Client: The target is a putative hydrolase of the HAD superfamily from Streptacidiphilus.

Target sequence: MAEVGVLWDIDDTLFDYSGAERAAILEHLDALGMLAEFDSPQRAHELWSGDVEAVYERFLAGELGFQEQRRVRVALFLGRIGRTAEDPDAWFAGYLDAFTRHRRVFDDVIPALDALPGYRHGLLSNSSSRYQEDKLTAIGLRDRFSSLVCSDEIGHAKPAPEAFWAGCAALGLPPEQVVYVGDKLTTDARGALAAGLRAVWLDRRGLGGGGEVLRIDTLADLPELLRVIDFGASATVL

Starting minibinder: MSEEQERLIARRRAHTERVRARLREASRMSPEEFAEFKAEAQREFYELYPDADPDGFLEFLSGLWRRLS

Predicted starting complex, target first:
């Protein structure tokens, strides 16, 4: 049988980061009696999720300390409903506690892995290998993957082709025998294609588009999609 | 803003820019060179951000990777 590999993104592909974030902020706001002050639960989550980018940019510029950027995020968020936190550190810690309790894998992940036993499975992430190793081990998924490649250990990050090539090398497969699965159109799918891999864009939000990129909105469709990807007569046996 | 605070911001900015520049060159580093760079950058990070969590440097590094375009 030809050896074919699947190289996976982690956050928002396997781990439901956005769902954990949504559940955590809504639980935290409800416990504090603040949830009804937002136009809707969806809007509260959108605001919480959106406030981090500008604040983090100031952190990277050296303007904010590490905990300070968390405090500023809390202040911006609560300011949207005319409130302040007496203890922003405790406020943020309450959110983090809820986030940890809601950490989860998407429901379609394990069934998809179970349906693909003939493939080599590896991980490629723009993050910390120690953090991802611990997280995957804690939820019992680490043993499902033969490799974990993270930018913090290889010196390259997606969409740089060197990151994808490192992921392929760790699988022991050439790029043309590897399918990259990730939720970001540009960083994951188009980056993988530019590096010579096959790619599947996991469009969980149903944004549509993507042009030439193969697209699914659930991993439930991945096993059938992989069966119709032609790894070619040239890829018939490794 | 105090003179001390201005100096701290300047040191943090200089550290960020050194790390950013080295990351752009990372493809030309050996694994040993990259590990040495990362370890040194990490030590400097915790001197400049003593309030950071144990994963704080790796979070910082990830944020820079995302913004290298």

Consultant: Every structure and binding effect here is computed rather than measured.

Client: Is R12Y+L64Y in the binder likely to hurt the interaction?

Consultant: Yes, it likely hurts badly. R12 in the binder's first helix rests against the target's G62, and L64 in the third against the target's L60. With both tyrosines, no reliable pose emerges. The rings may fit poorly, but either could be responsible.

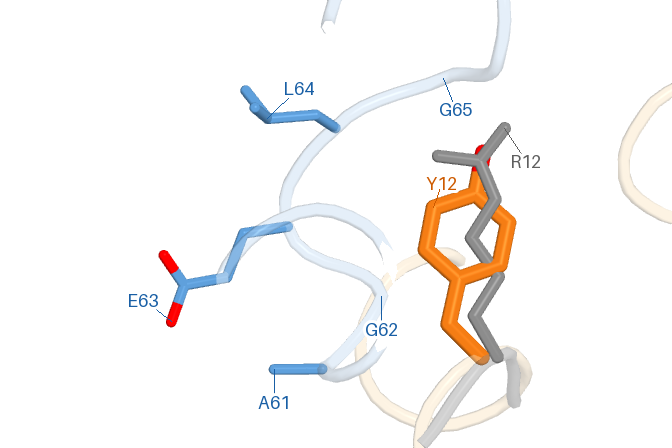
R12Y overlaid on the earlier pose near target G62 and E63, with the old side chain gray, the new one orange and target residues blue. Here and below, any dashes link polar atoms that lie close in one sampled model; the text goes by what most predictions agree on, which may be fewer bonds.

Client: Could D55Q+F60A give the binder a tighter hold?

Consultant: No, a far looser hold is predicted, with no dependable pose. In the third helix, D55 only grazes the target's R130 and Y131, while F60 lies against its F59 and L60. Losing that ring plausibly costs hydrophobic packing, though the mutations aren't separated.

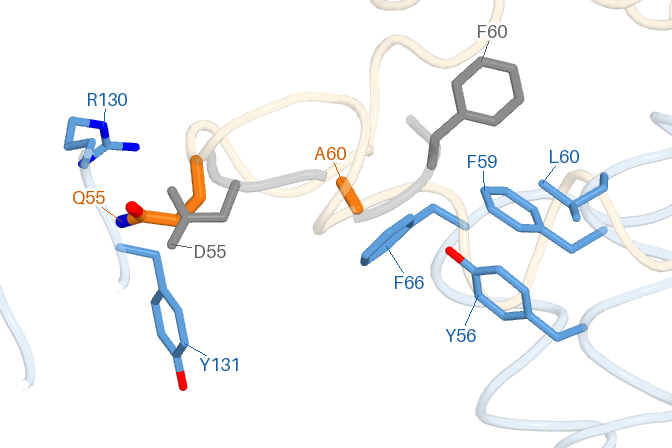
D55Q+F60A overlaid on the earlier pose near target F59, L60, R130 and Y131.

Client: Relative to the starting design, is W65L tighter or looser?

Consultant: Much tighter, by prediction, and it becomes the template. Leucine keeps tryptophan's contacts with the target's S151, G155 and H156, giving up A157. The binder's S62 and R66 gain hydrogen bonds to the target backbone at S128 and N126, although L58 and E59 lose some packing. The smaller side chain may let the third helix settle better.

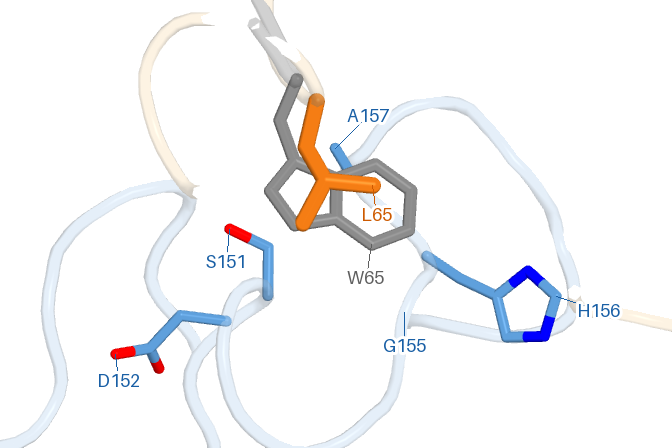
W65L beside target S151, G155, H156 and A157.

Client: True or false: S62F strengthens binding.

Consultant: False; predicted binding gets much weaker. The binder's S62 hydrogen-bonds to the target backbone at S127 and S128. Phenylalanine packs there and reaches Y131 but has no hydroxyl for those bonds, and the binder's R66 loses N126. This spot seems to suit a small polar residue.

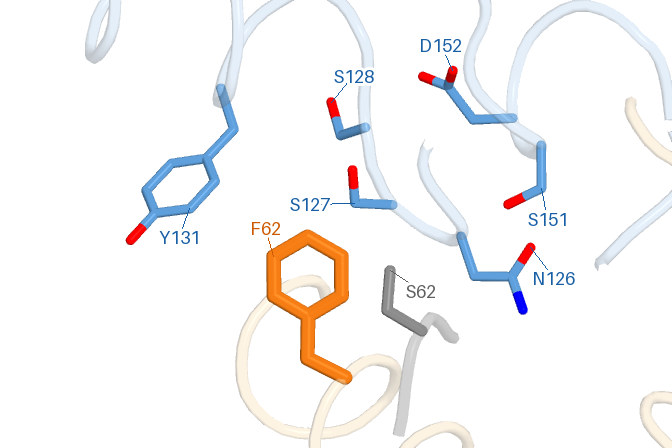
S62F beside target S127, S128 and Y131.

Client: Can Q5R out-bind the template?

Consultant: Yes, the prediction says it can. Q5, early in the first helix, has no lasting target contact. Arginine, longer and positively charged, forms a salt bridge with the target's E68 and a hydrogen bond to its E63 backbone. The template now carries Q5R+W65L.

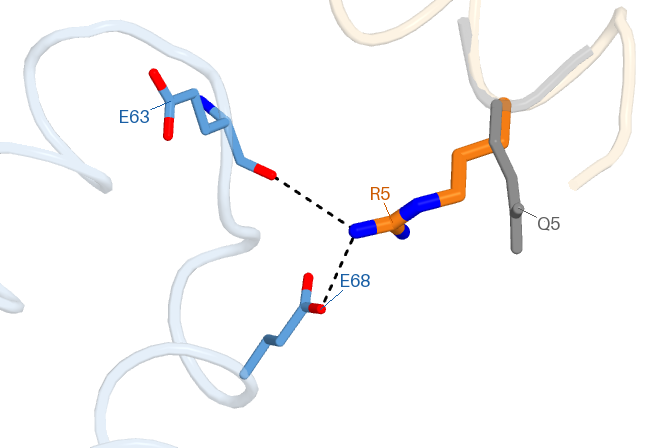
Q5R beside target E63 and E68.

Client: With R5W+R12E, does the binder become less sticky?

Consultant: Yes, far less in the prediction, and its placement is uncertain. Tryptophan cannot keep R5's salt bridge, and glutamate replaces R12's contact with the target's G62 with a negative charge near its E63. Either change could disfavor this acidic patch.

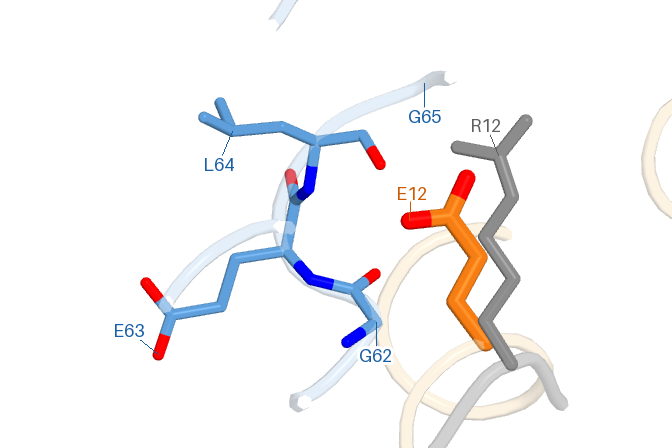
R12E overlaid on the earlier pose near target G62 and E63.

Client: Is A52S+R67I likely to harm the interaction?

Consultant: Yes, the expected harm is large. In the binder's loop, serine touches the target's F66 as alanine does. In the third helix, R67 forms a salt bridge with the target's E53 and lies along Y56 and L60, whereas isoleucine merely brushes L60. That loss is the likelier cause, though it isn't isolated.

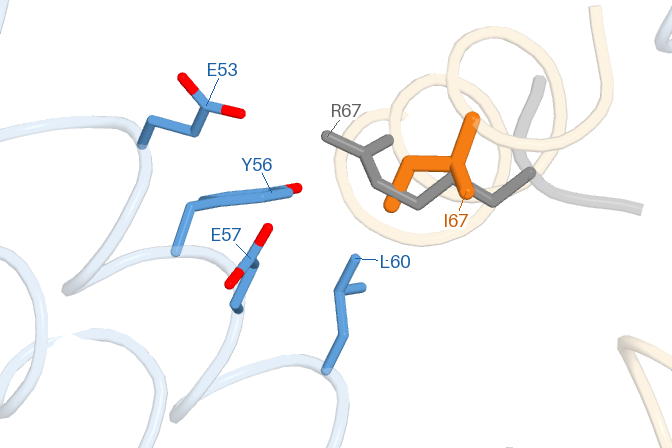
R67I beside target E53, Y56 and L60.

Client: Could K38R tighten the hold?

Consultant: No, the modelled hold is looser. K38, in the second helix, hydrogen-bonds to the backbone of the target's D152, which arginine hardly reaches. The charge is unchanged, so lysine's length and compact tip probably fit better.

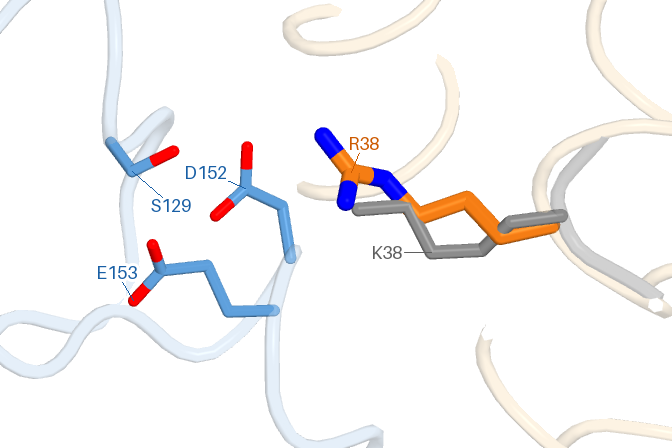
K38R beside target D152 and E153.

Client: Against the template, is L61M tighter or looser?

Consultant: Looser, as computed. Both side chains pack against the target's D152 from the third helix, and the binder's D51 and E59 even gain contact with the target's F66. The contacts don't explain the decline.

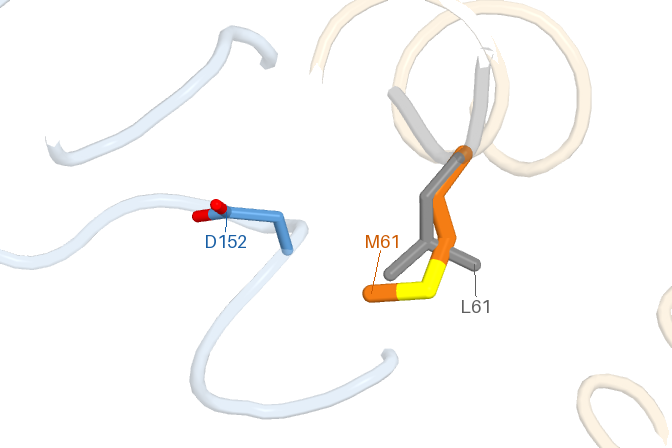
L61M beside target D152.

Client: True or false: F45E+E59I improves binding.

Consultant: False; predicted binding falls sharply, and no convincing pose remains. F45, in the second helix, packs against the target's F59, a greasy partner ill suited to glutamate. The binder's E59 bonds to the target's Y56 through its backbone, and branched isoleucine might disturb that helix. The blame can't be divided.

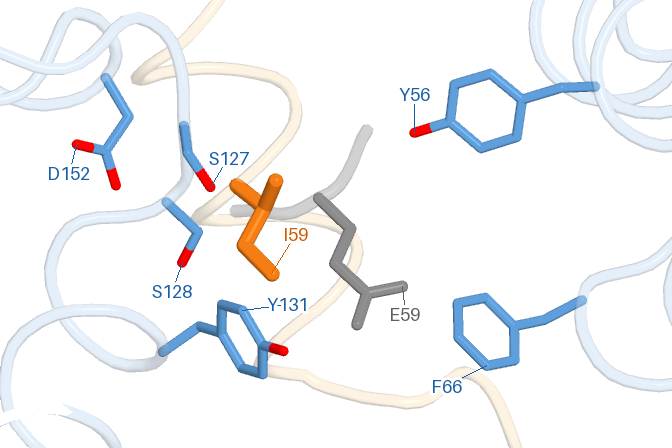
E59I overlaid on the earlier pose near target Y56 and F66.

Client: Can D51N outdo the template?

Consultant: No, it is predicted to fall far short, without a trustworthy pose. The binder's D51, in the loop, packs against the target's Q67 and bonds to it through the backbone. Asparagine is similar in shape, so the negative charge may matter, but those contacts don't show why.

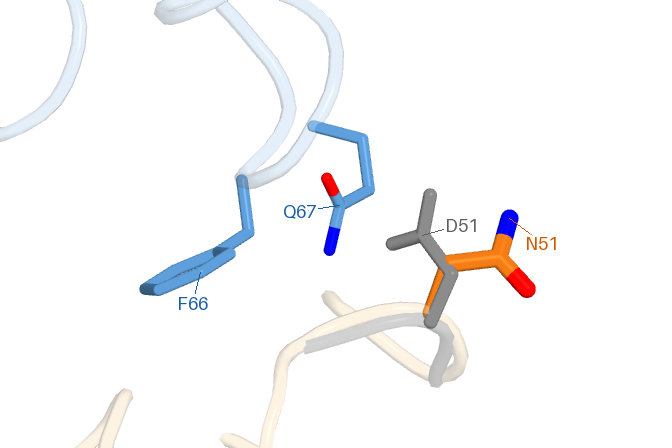
D51N overlaid on the earlier pose near target F66 and Q67.

Client: Does A26L make the binder less sticky?

Consultant: Yes, much less sticky in the model. A26, in the first helix, sits against the target's G155. Leucine meets A157 instead, while the binder's F34 and L58 lose the target's I154 and D152. The extra bulk probably shifts the binder off a close fit.

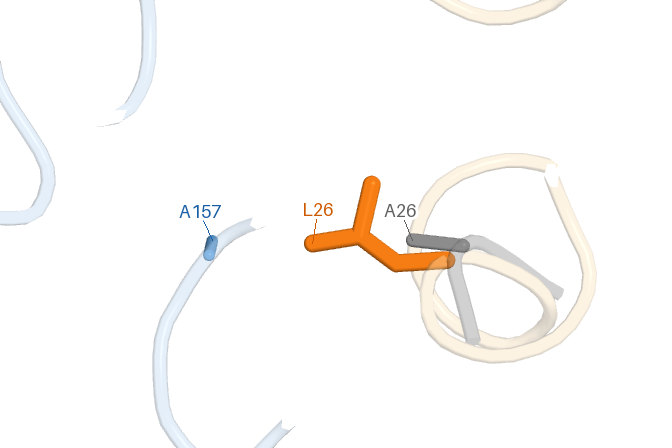
A26L near target A157, with the old binder overlaid on the new pose.

Client: Is D53Y likely to hurt the interaction?

Consultant: Yes, it likely hurts a great deal. From the binder's loop, D53 touches the target's F66, hydrogen-bonds to Q67 and forms a salt bridge with R70. Tyrosine keeps F66 and hydrogen-bonds to R70, but loses the Q67 bond and the charge pairing, which a neutral ring apparently cannot replace.

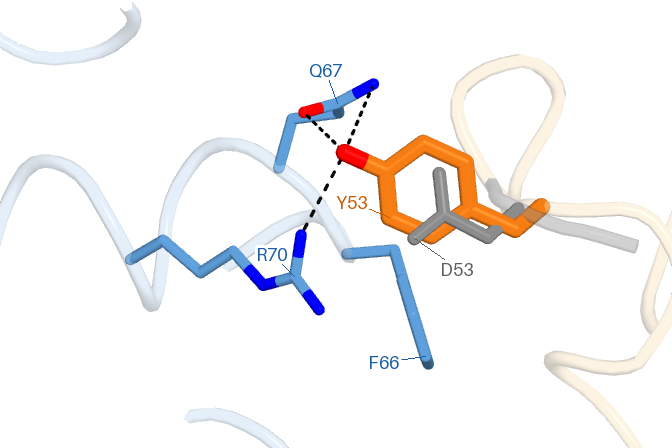
D53Y beside target F66, Q67 and R70.

Client: Could R5E give a firmer hold?

Consultant: No, a much looser one is expected. Arginine's links to the target's E63 and E68 vanish, and glutamate finds no stable partner. Repulsion between like charges is a reasonable inference.

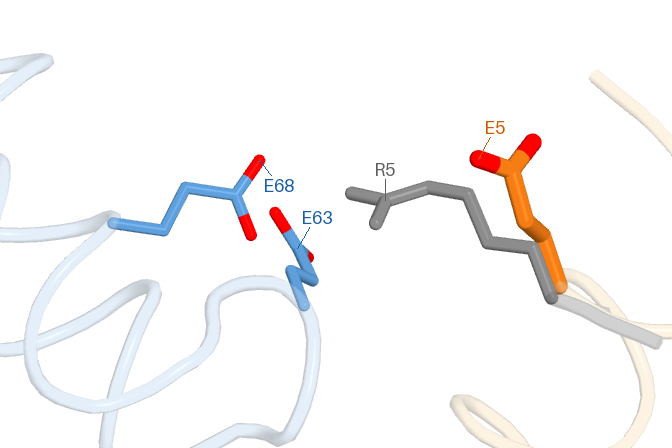
R5E near target E63 and E68.

Client: Relative to the template, is P54K tighter or looser?

Consultant: Far looser, by prediction. Both residues only skim the target's R130 from the binder's loop, but the binder's D53 and S62 lose hydrogen bonds to the target's Q67 and S128. Proline may brace the loop, or lysine may be unwelcome near a positive arginine.

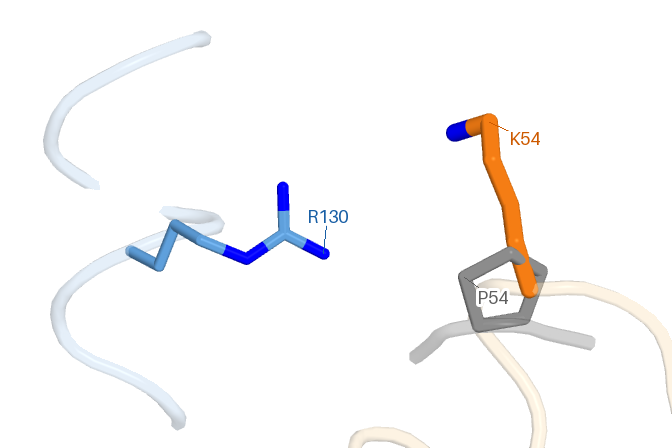
P54K near target R130.

Client: True or false: A52K strengthens binding.

Consultant: False; computed binding is much weaker, and the pose is unresolved. The binder's A52 nestles against the target's F66. Serine keeps that contact in the A52S+R67I candidate, so lysine's length or charge may be the difficulty.

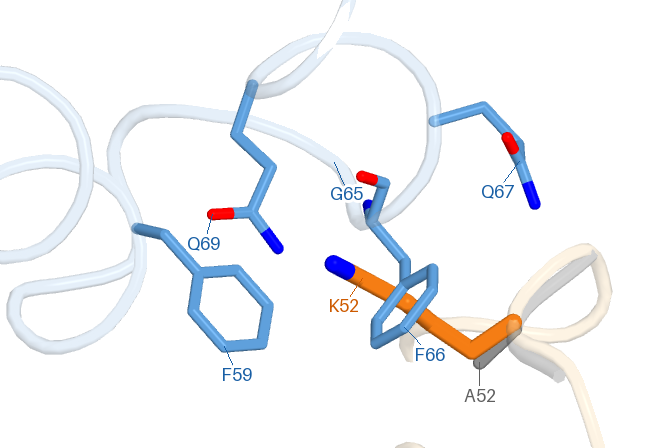
A52K overlaid on the earlier pose near target F66 and Q67.

Client: Can L58S+E59Y out-bind the template?

Consultant: Yes, by a wide predicted margin, and both mutations join the template. In the third helix, S58 replaces leucine's packing on the target's D152 with a hydrogen bond and touches S128. Y59 keeps the backbone bond to the target's Y56 and adds packing against its Y56, F59 and F66. The binder's G63 and R66 also gain bonds to Y56, though R13, D53 and S62 lose polar contacts. A hydroxyl beside an aspartate and a ring among rings both make sense, but neither can be credited alone.

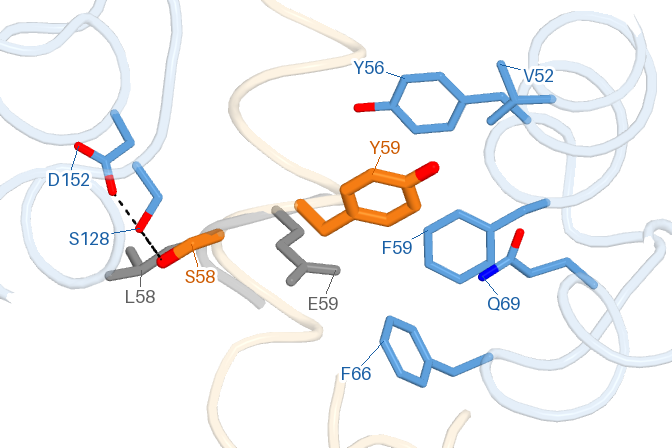
L58S+E59Y beside target Y56, F59, F66, S128 and D152.

Client: With F45I, does the binder become less sticky?

Consultant: Yes, far less, according to the prediction. The binder's F45 packs against the target's F59, whereas isoleucine touches F66 instead. Despite some new contacts, the binder's L64 and R66 lose the target's L60 and Y56. Hydrophobicity alone seems insufficient; the ring's shape and reach probably count.

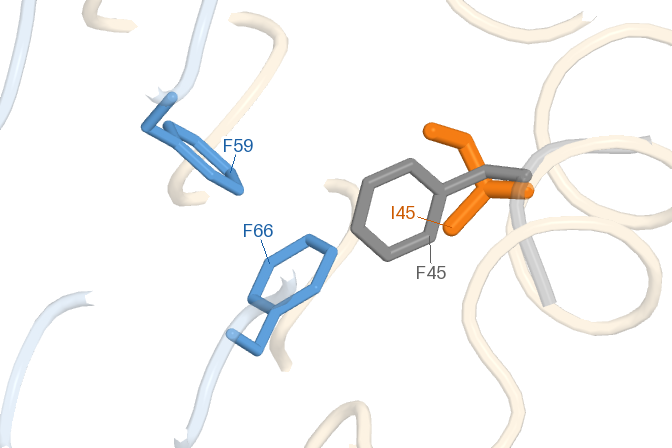
F45I beside target F59 and F66.

Client: Which design comes out best, and what does this target want?

Consultant: The best carries Q5R+L58S+E59Y+W65L. It is predicted to bind far better than the start, with a confidently modelled interface.

Final sequence: MSEERERLIARRRAHTERVRARLREASRMSPEEFAEFKAEAQREFYELYPDADPDGFSYFLSGLLRRLS

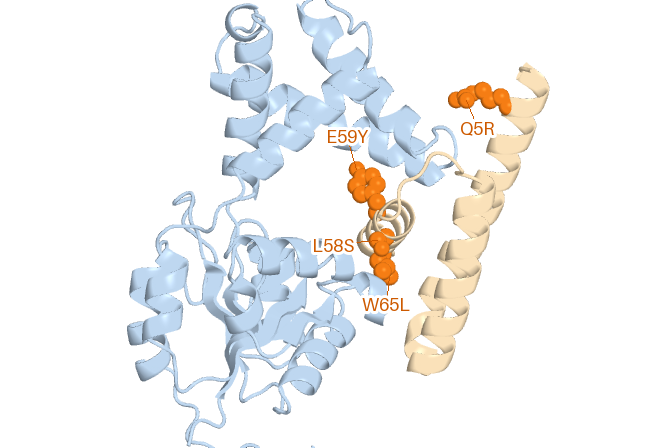
The whole final complex, with the target pale blue, the binder pale orange and side chains that differ from the start as orange spheres.

Consultant: The predictions favor covering the target's Y56, F59, L60 and F66 with aromatic and hydrophobic side chains: the binder's F45, Y49, Y59, F60 and L64. Around that patch they favor matched charges, with binder R5 facing target E68, D53 facing R70, and R67 facing E53 and E57.

Along the target's S127, S128 and D152, they favor serines at binder positions 58 and 62, lysine at 38 and leucine at 61. Near its G155, alanine at 26 and leucine at 65 do better than larger residues. Support for binder positions 58, 59, 60, 64 and 67 comes only from paired mutations, and Y49 is untested.

The predictions argue against extra bulk at 26 or 62, a negative charge at 5, and losing the ring at 45. They also favor keeping the binder's loop from D51 to P54 intact, since even a conservative change there is predicted to weaken binding greatly.